# Nanobody design against a Bifidobacterium antitoxin

Target antitoxin sequence: MSGTIHADRRYRDETNLLRLVEHLEHAFADASQVDSADALESDRRLFNSVAMEMLQAQESARRLSDEFLSSAPALPWKELRGLRNIIVHQYDEIESHALYESATANVKSLLEQLRPYVATIEDE

Starting nanobody, numbered sequentially along the chain: QVQLQESGGGLVQAGGSLRLSCAASGILVRPAYAAWYRQTPGKQRERIAIIFKFGSTYYVDSVKGRFTISRDDAKNTMYLQMNSLIPEDTAVYYCNLLGDVGSEEQKFWGRGTQVTVSS

Co-folded model of the target and the binder:
């Protein structure tokens, strides 16, 4: 068995995409343990977990190449940009309402749109 | 060092079932995901099933409803249950996972197992 198939940009984009999905799934699972932004804010452990997973998802999304983003026009650029905006524009504290909505409704929508890229029939 | 070993492949008649196993040996810190790929001669390898750390699963449409990915964390083993097999499922099947060894994130691949579905 040859293990020397050279991985390059496609390999890195695949890895970052799957990491993005993993962090989004985790953020959604944790945020969904409560039913409101106020409840999330009141649970410091869950709040910090959701915030950290969303930050790690942002980092994974940021590492996706421009080539990948251009080749995937079904990806929801608005939601991807909104993910960054939550983290970048909240300089010294994270607003609980925005975090909760992002980690629940926005993540759910994003995961549905990412689905075709997570399980793929053929690589180009 | 982590090593993956696939087993359970072989020859089966159309309509039949097989269960593939992928056992991991070595030190592996909770993989972010584990996946099955398959490849037919002359085609690129495709990712057909994936299971994430927290249990969500994704499948390509051609196997959805027929194949089920699962894992047993206590045995450090991933499975692919393949039901209602058709000749188009004939391929070499590879397991793959992404995990941390020490402080480094690494992808690991198995050697592959042949599945042949006769009509």

All structures and binding outcomes here were predicted by computation, and none was confirmed by experiment.

## Trial 1: tyrosine 59 to phenylalanine, leucine 98 to proline

After these swaps, the binder was predicted to hold the target far more loosely than the starting design did. In CDR3, Leu98 had rested against the target's Thr15 and Arg19, while Tyr59 in CDR2 had only grazed the target's Ala119. The variant could not be placed reliably. Proline restricts the backbone and may have distorted the base of CDR3, but the swaps were not tested separately. The starting design remained the running best.

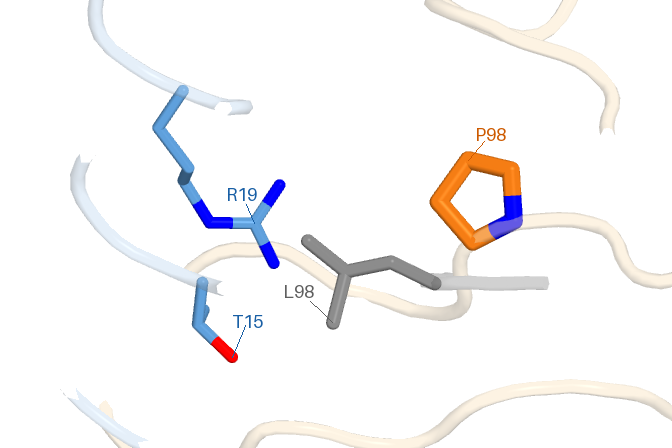
Leucine 98 to proline near the target's Thr15 and Arg19, with the old side chain in gray, the new one in orange and target residues in blue. Each close-up shows one of several predicted models, with close polar atoms joined by dashes; the discussion ignores those that don't recur across predictions.

## Trial 2: phenylalanine 52 to serine, lysine 53 to asparagine

This CDR2 pair yielded a binder expected to grip much less firmly than the running best. Phe52 had covered the target's Leu18, Val21, Glu22 and Val118, and Lys53 had formed a salt bridge with that same Glu22. No dependable complex emerged. Serine offers little nonpolar surface and asparagine has no charge, so either loss could have been responsible.

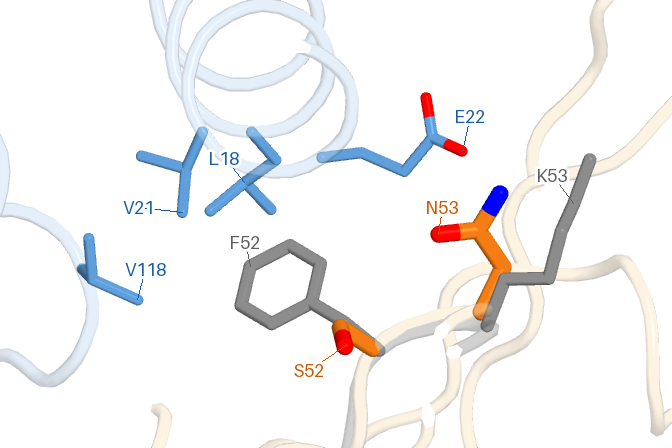
Phenylalanine 52 to serine and lysine 53 to asparagine, overlaid on the earlier pose with the target's Leu18, Val21, Glu22 and Val118.

## Trial 3: tyrosine 58 to histidine

With this single CDR2 swap, the modelled binder bound far more weakly than the running best. Tyr58 had hydrogen-bonded to the target's Glu25 while lying against its Arg115 and Val118. The variant's position on the target was uncertain. Histidine can also donate a hydrogen bond, but its shorter, more polar side chain probably could not serve both roles.

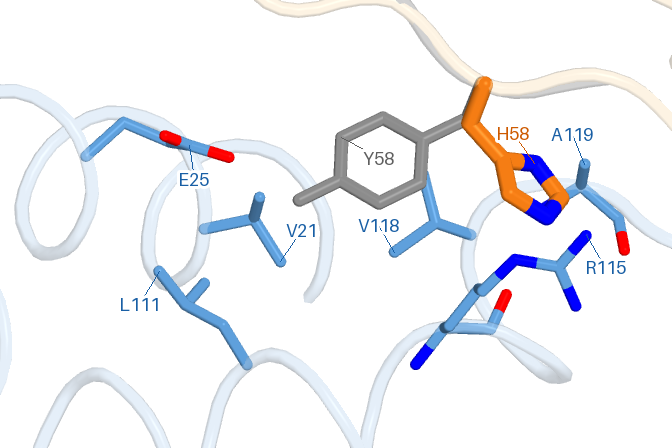
Tyrosine 58 to histidine, overlaid on the earlier pose near the target's Glu25, Arg115 and Val118.

## Trial 4: lysine 53 to arginine, phenylalanine 54 to glutamine

Given these CDR2 swaps, predicted binding rose. Arg53 kept the salt bridge to the target's Glu22, although it also came near the like charge of the target's Arg19. Gln54 touched the target's His26, as Phe54 had. Arginine can engage a carboxylate with more hydrogen bonds than lysine, and glutamine may suit this polar edge, but the contacts did not reveal which swap helped. Both were carried forward in the new running best.

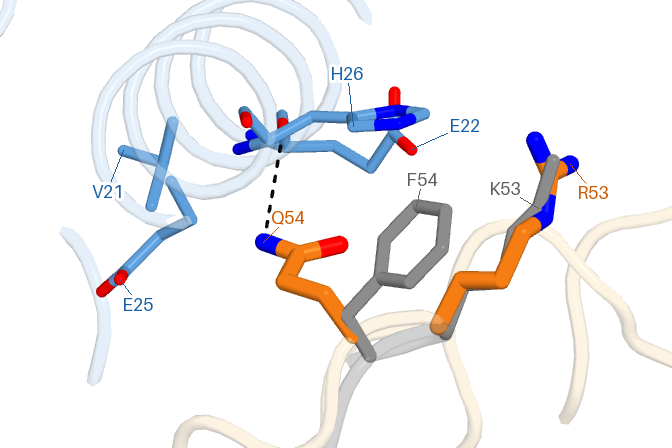
Lysine 53 to arginine and phenylalanine 54 to glutamine beside the target's Glu22, Glu25 and His26.

## Trial 5: tyrosine 33 to asparagine, tyrosine 58 to phenylalanine

These swaps were predicted to be highly unfavorable for binding. Tyr33 in CDR1 had leaned on the target's Leu18. Tyr58 had spanned the target's Val21, Arg115 and Val118, with its hydroxyl bonded to Glu25. The new contacts could not be determined. Phenylalanine lacks that hydroxyl and asparagine lacks the ring that met Leu18, leaving two plausible causes.

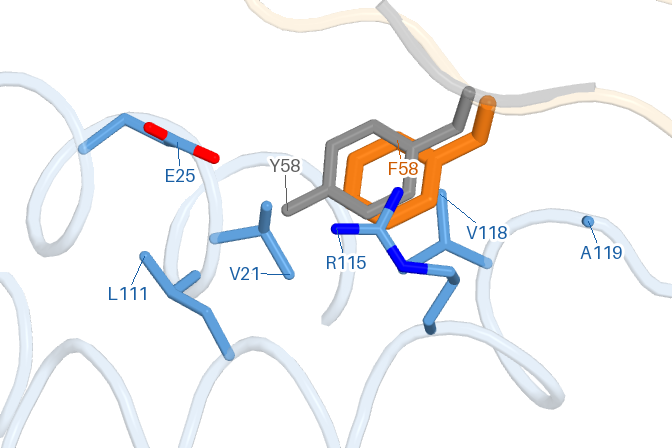
Tyrosine 58 to phenylalanine among the target's Val21, Glu25, Arg115 and Val118.

## Trial 6: tyrosine 58 to tryptophan

This swap strongly disfavored binding in the model. Trp58 still met the target's Arg115 and Val118, but lost Val21 and the hydrogen bond to Glu25. Nearby, the binder's Ile50 parted from the target's Leu18, and its Phe52 from Val118. A new salt bridge from the binder's Lys107 to the target's Glu14 did not compensate. The bulkier ring apparently disturbed its neighbors while failing to replace the hydroxyl.

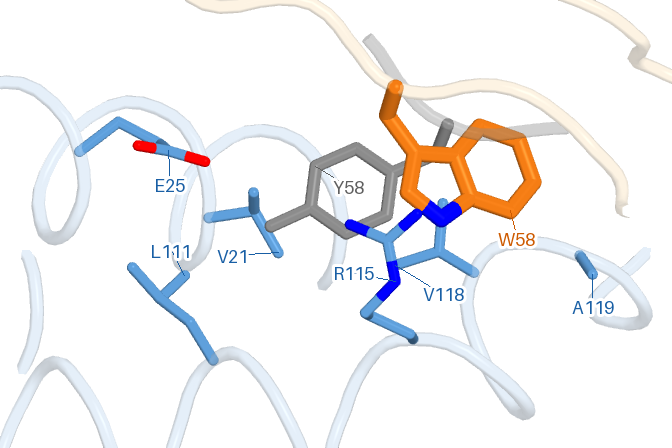
Tyrosine 58 to tryptophan among the target's Val21, Glu25, Arg115 and Val118.

## Trial 7: serine 56 to arginine, tyrosine 58 to valine

After these CDR2 swaps, the predicted hold was far looser than that of the running best. Ser56 and Tyr58 had both hydrogen-bonded to the target's Glu25, and the variant found no clear binding position. Arginine could in principle pair with that glutamate, but valine has neither a donor nor the reach of the tyrosine ring.

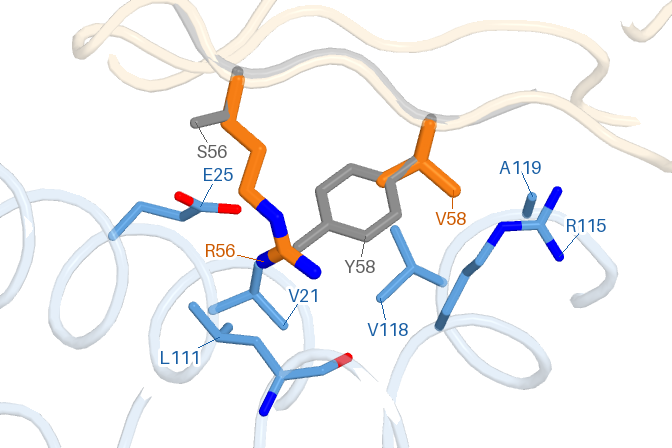
Serine 56 to arginine and tyrosine 58 to valine, overlaid on the earlier pose near the target's Val21, Glu25, Arg115 and Val118.

## Trial 8: aspartate 100 to glutamate

This CDR3 swap yielded a binder predicted to grip about as firmly as the running best. Neither side chain made lasting contact with the target, which fit the indifference to a slightly longer acid. The binder's Lys107 gained a salt bridge to the target's Glu14 without evident benefit, and the swap was not retained.

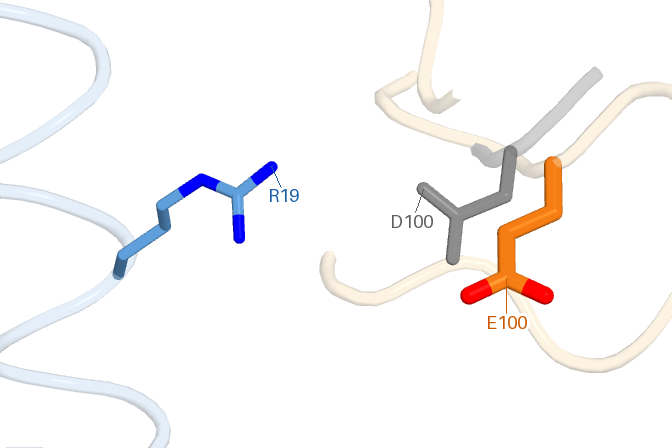
Aspartate 100 to glutamate, shown with the target's Arg19.

## Trial 9: phenylalanine 52 to isoleucine, aspartate 100 to glutamate

With this pair, the binder was computed to bind more strongly than the running best. Ile52 touched only the target's Glu22, giving up Leu18, Val21 and Val118, and the binder's Arg47 also left Leu18. However, the binder's Tyr33 now lay against Glu22 and hydrogen-bonded to it, and the Arg53 backbone bonded to it too. Glu100 formed a salt bridge with the target's Arg19.

The smaller side chain at 52 may have let its neighbors close around Glu22. Since Glu100 alone had made little difference, the gain seemed to require Ile52, though the two could have cooperated. Both entered the running best.

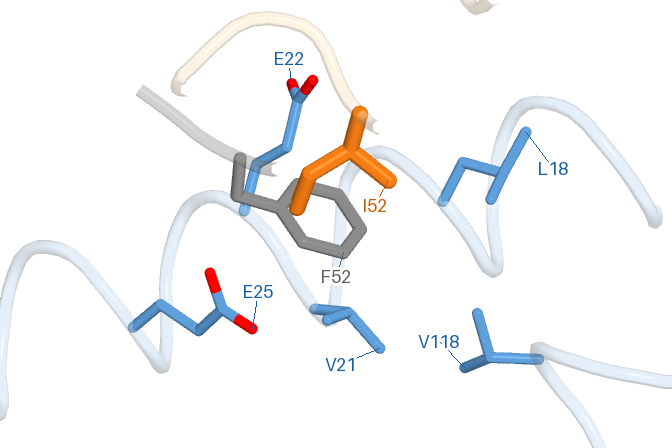
Phenylalanine 52 to isoleucine beside the target's Leu18, Val21, Glu22 and Val118.

## Trial 10: tyrosine 58 to leucine, glutamine 106 to phenylalanine

Given these swaps, predicted binding dropped sharply, and no trustworthy complex was obtained. Tyr58 had by now added the target's Ala119 to its contacts, whereas Gln106 in CDR3 had no persistent partner. Leucine cannot hydrogen-bond to the target's Glu25, making it the likelier cause, although Phe106 could not be cleared.

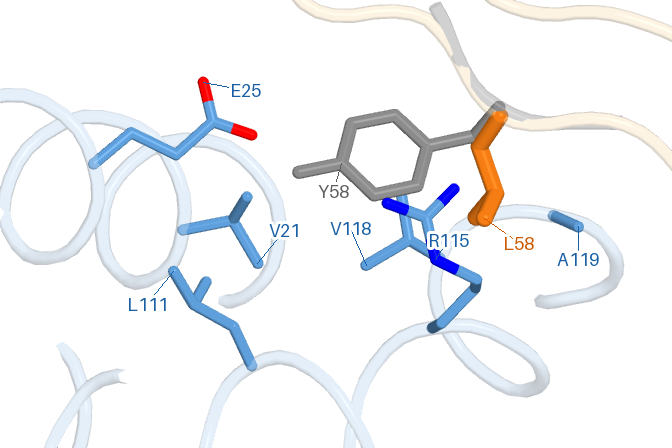
Tyrosine 58 to leucine, overlaid on the earlier pose near the target's Glu25, Arg115, Val118 and Ala119.

## Trial 11: tyrosine 33 to aspartate, tyrosine 58 to methionine

This combination was very unfavorable for predicted binding and left the binder's placement unresolved. Tyr33 had contacted the target's Leu18 and hydrogen-bonded to its Glu22, so aspartate would put a negative charge near another. Methionine at 58 offered flexible nonpolar bulk but no donor for the target's Glu25. Either could have done the damage.

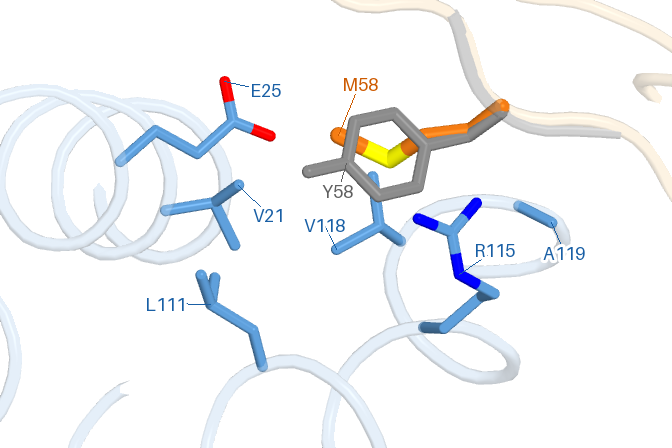
Tyrosine 58 to methionine, overlaid on the earlier pose near the target's Val21, Glu25, Arg115 and Val118.

## Trial 12: serine 56 to alanine, tyrosine 58 to tryptophan

These swaps heavily disfavored binding in the prediction. They removed the hydroxyls that had held the target's Glu25, and the variant had no well-defined position. Tryptophan had already been costly alone in an earlier design, so the result said little about alanine itself.

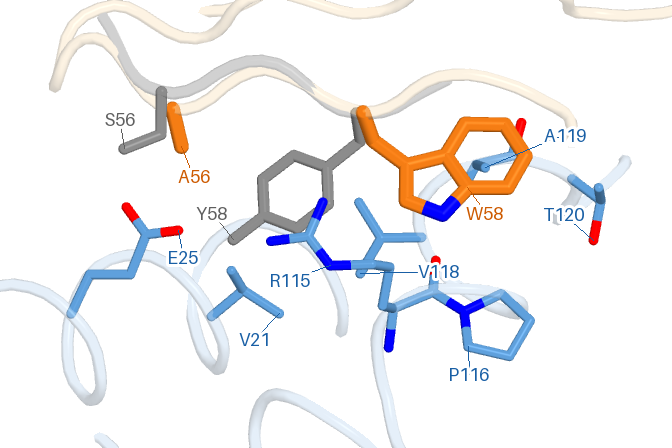
Serine 56 to alanine and tyrosine 58 to tryptophan, overlaid on the earlier pose near the target's Glu25, Arg115 and Val118.

## Trial 13: tyrosine 33 to phenylalanine, threonine 57 to valine

After these swaps, the binder was expected to hold on far more loosely than the running best. Each removed a hydroxyl: that of Tyr33 had bonded to the target's Glu22, while Thr57 in CDR2 had merely brushed the target's Arg115. No reliable arrangement was found. The Glu22 bond was the more obvious loss, but an effect of Val57 on CDR2's shape remained possible.

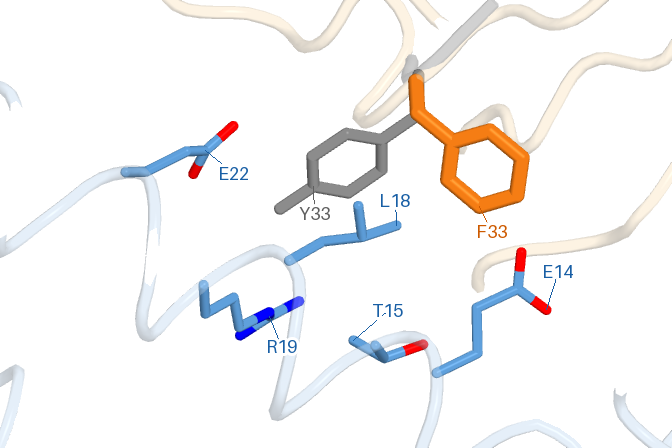
Tyrosine 33 to phenylalanine, overlaid on the earlier pose near the target's Leu18 and Glu22.

## Trial 14: isoleucine 52 to leucine

This swap yielded a firmer predicted grip than that of the running best. Leu52 kept the target's Glu22 and also reached Val21. In the binder's framework, Tyr37 gained contact with the target's Glu122, and Arg47 hydrogen-bonded to the backbone of its Ile121. The salt bridge from the binder's Glu100 to the target's Arg19 disappeared. Leucine branches farther from the backbone than isoleucine, which probably let it reach Val21 without the bulk of phenylalanine. This became the running best.

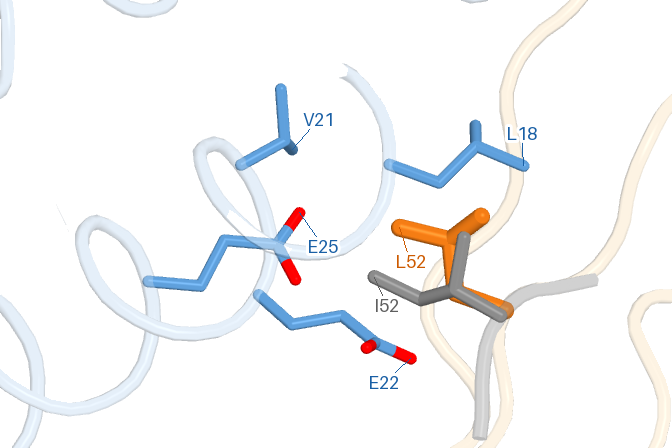
Isoleucine 52 to leucine beside the target's Leu18, Val21, Glu22 and Glu25.

## Trial 15: serine 56 to arginine

With this swap, the modelled binder bound much more weakly than the running best. Arg56 replaced serine's hydrogen bond to the target's Glu25 with a salt bridge. But the binder's Tyr37 lost the target's Glu122, and its Arg47 lost hydrogen bonds to the backbone of the target's Ala119 and Ile121. Accommodating the long side chain may have shifted the binder, trading framework contacts for a local charge pair.

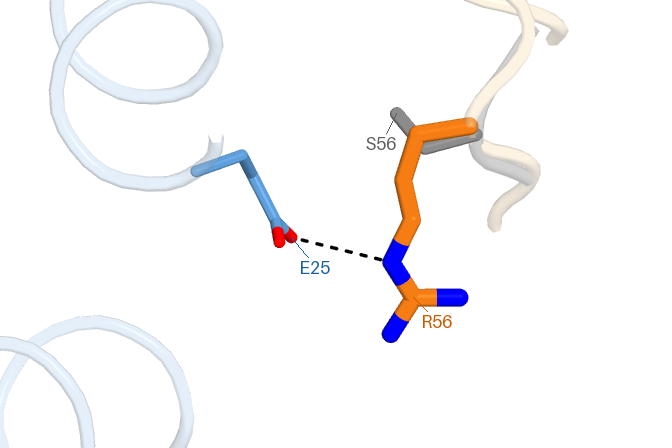
Serine 56 to arginine beside the target's Glu25.

## Trial 16: arginine 53 to lysine, tyrosine 58 to threonine

Given this pair, computed binding fell steeply, and the new contacts were uncertain. Lysine preserved the charge that Arg53 had presented to the target's Glu22, and had formed that bridge in the starting design. Threonine was the stronger suspect: despite its hydroxyl, it was probably too short to stretch from the target's Glu25 to Val118 as Tyr58 had.

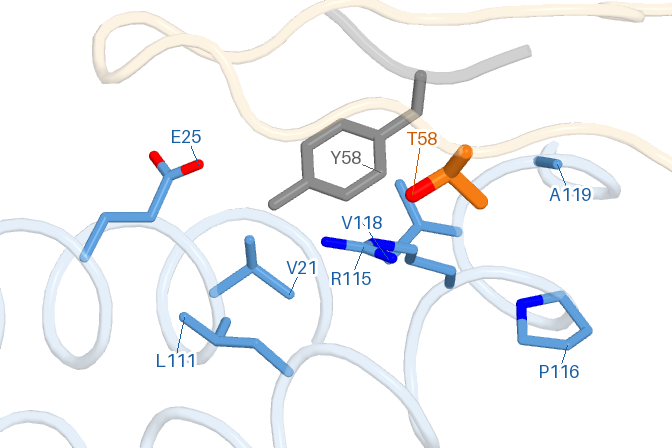
Tyrosine 58 to threonine near the target's Val21, Glu25, Arg115 and Val118.

## Trial 17: serine 56 to arginine, tyrosine 58 to phenylalanine

These swaps were predicted to be strongly unfavorable, and the variant could not be positioned with confidence. Both original side chains had hydrogen-bonded to the target's Glu25. Arg56 had already been damaging alone, so the cost of removing only the Tyr58 hydroxyl could not be read from this result.

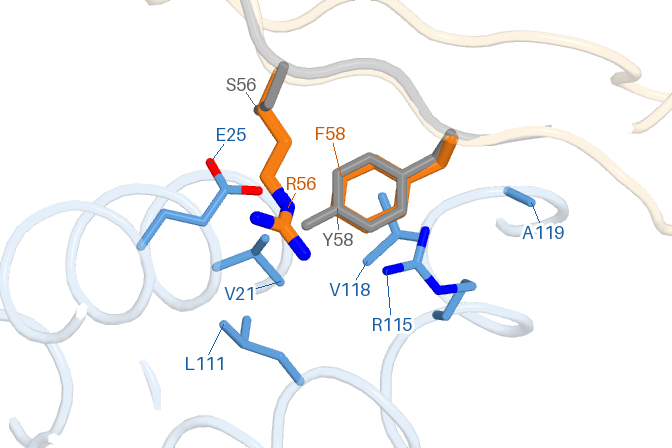
Serine 56 to arginine and tyrosine 58 to phenylalanine, overlaid on the earlier pose near the target's Glu25, Arg115 and Val118.

## Trial 18: arginine 53 to leucine, glutamine 106 to glycine

These swaps disfavored predicted binding, though less severely than the preceding pair. Leu53 kept its backbone hydrogen bond and side-chain contact with the target's Glu22, but lost the salt bridge along with the nearby repulsion from Arg19. Gly106 gave up a faint contact with the target's Tyr11.

The binder's Tyr33 no longer lay against Glu22, and its Tyr37 and Arg47 lost contacts with the target's Glu122 and Ala119, respectively. New framework contacts along the target's tail, from Ile121 to Asp123, did not make up the difference. The salt bridge seemed worth its nearby repulsion, although glycine's flexibility could also have contributed.

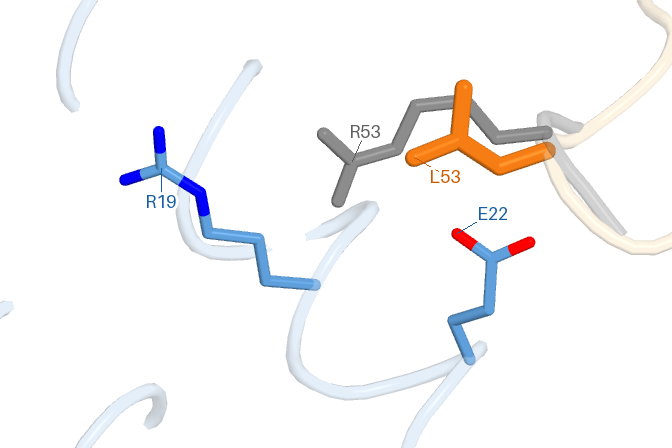
Arginine 53 to leucine near the target's Arg19 and Glu22.

## What the predictions favored for this target

The overall best came from trial 14. It carried Leu52, Arg53, Gln54 and Glu100, had a confidently modelled interface, and was predicted to bind far better than the starting design.

Final nanobody: QVQLQESGGGLVQAGGSLRLSCAASGILVRPAYAAWYRQTPGKQRERIAIILRQGSTYYVDSVKGRFTISRDDAKNTMYLQMNSLIPEDTAVYYCNLLGEVGSEEQKFWGRGTQVTVSS

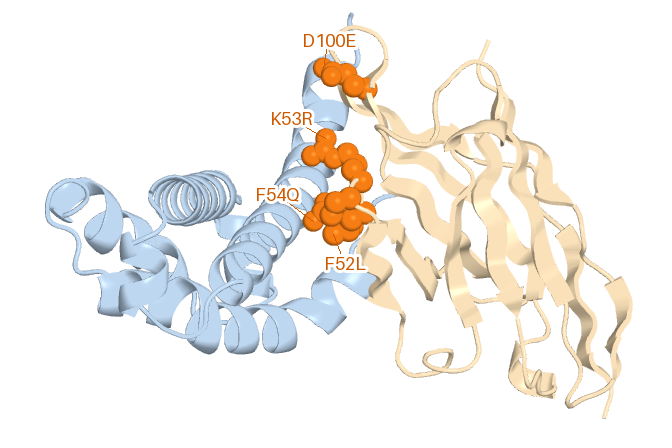
The final complex, with the target in pale blue, the binder in pale orange and side chains that differ from the start as orange spheres.

The predictions favored hydrogen-bond donors and a positive charge around the target's Glu22 and Glu25, beside nonpolar cover for its Leu18, Val21 and Val118. The binder's Tyr58 did both jobs, bonding to Glu25 while lying across Val21, Arg115, Val118 and Ala119. Every variant that replaced it fared far worse, including single swaps to histidine and tryptophan. Tyr33 played a similar role at Leu18 and Glu22, although it was never changed alone.

At binder position 52, a medium aliphatic side chain was favored, with leucine ahead of isoleucine. Arg53 supplied the charge for the target's Glu22 and polar Gln54 ended up bonded to Glu25, but their benefit was shown only as a pair. Position 56 did much better with a small serine than with arginine.

Farther out, the binder's Arg47 paired with the target's Glu14 and bonded to its backbone at Val118, Ala119 and Ile121. In CDR3, Leu98 rested against the target's Tyr11 and Glu14, while Glu105 and Lys107 paired with its Arg19 and Glu14, respectively. None of these was tested alone, and Glu100 had no steady partner in the final complex.

The predictions argued against replacing Tyr58 or putting arginine at 56 and, less conclusively, against losing the Tyr33 hydroxyl, the charge at 53 or the nonpolar bulk at 52, or placing proline at 98. A new salt bridge was a poor trade when established contacts were lost with it.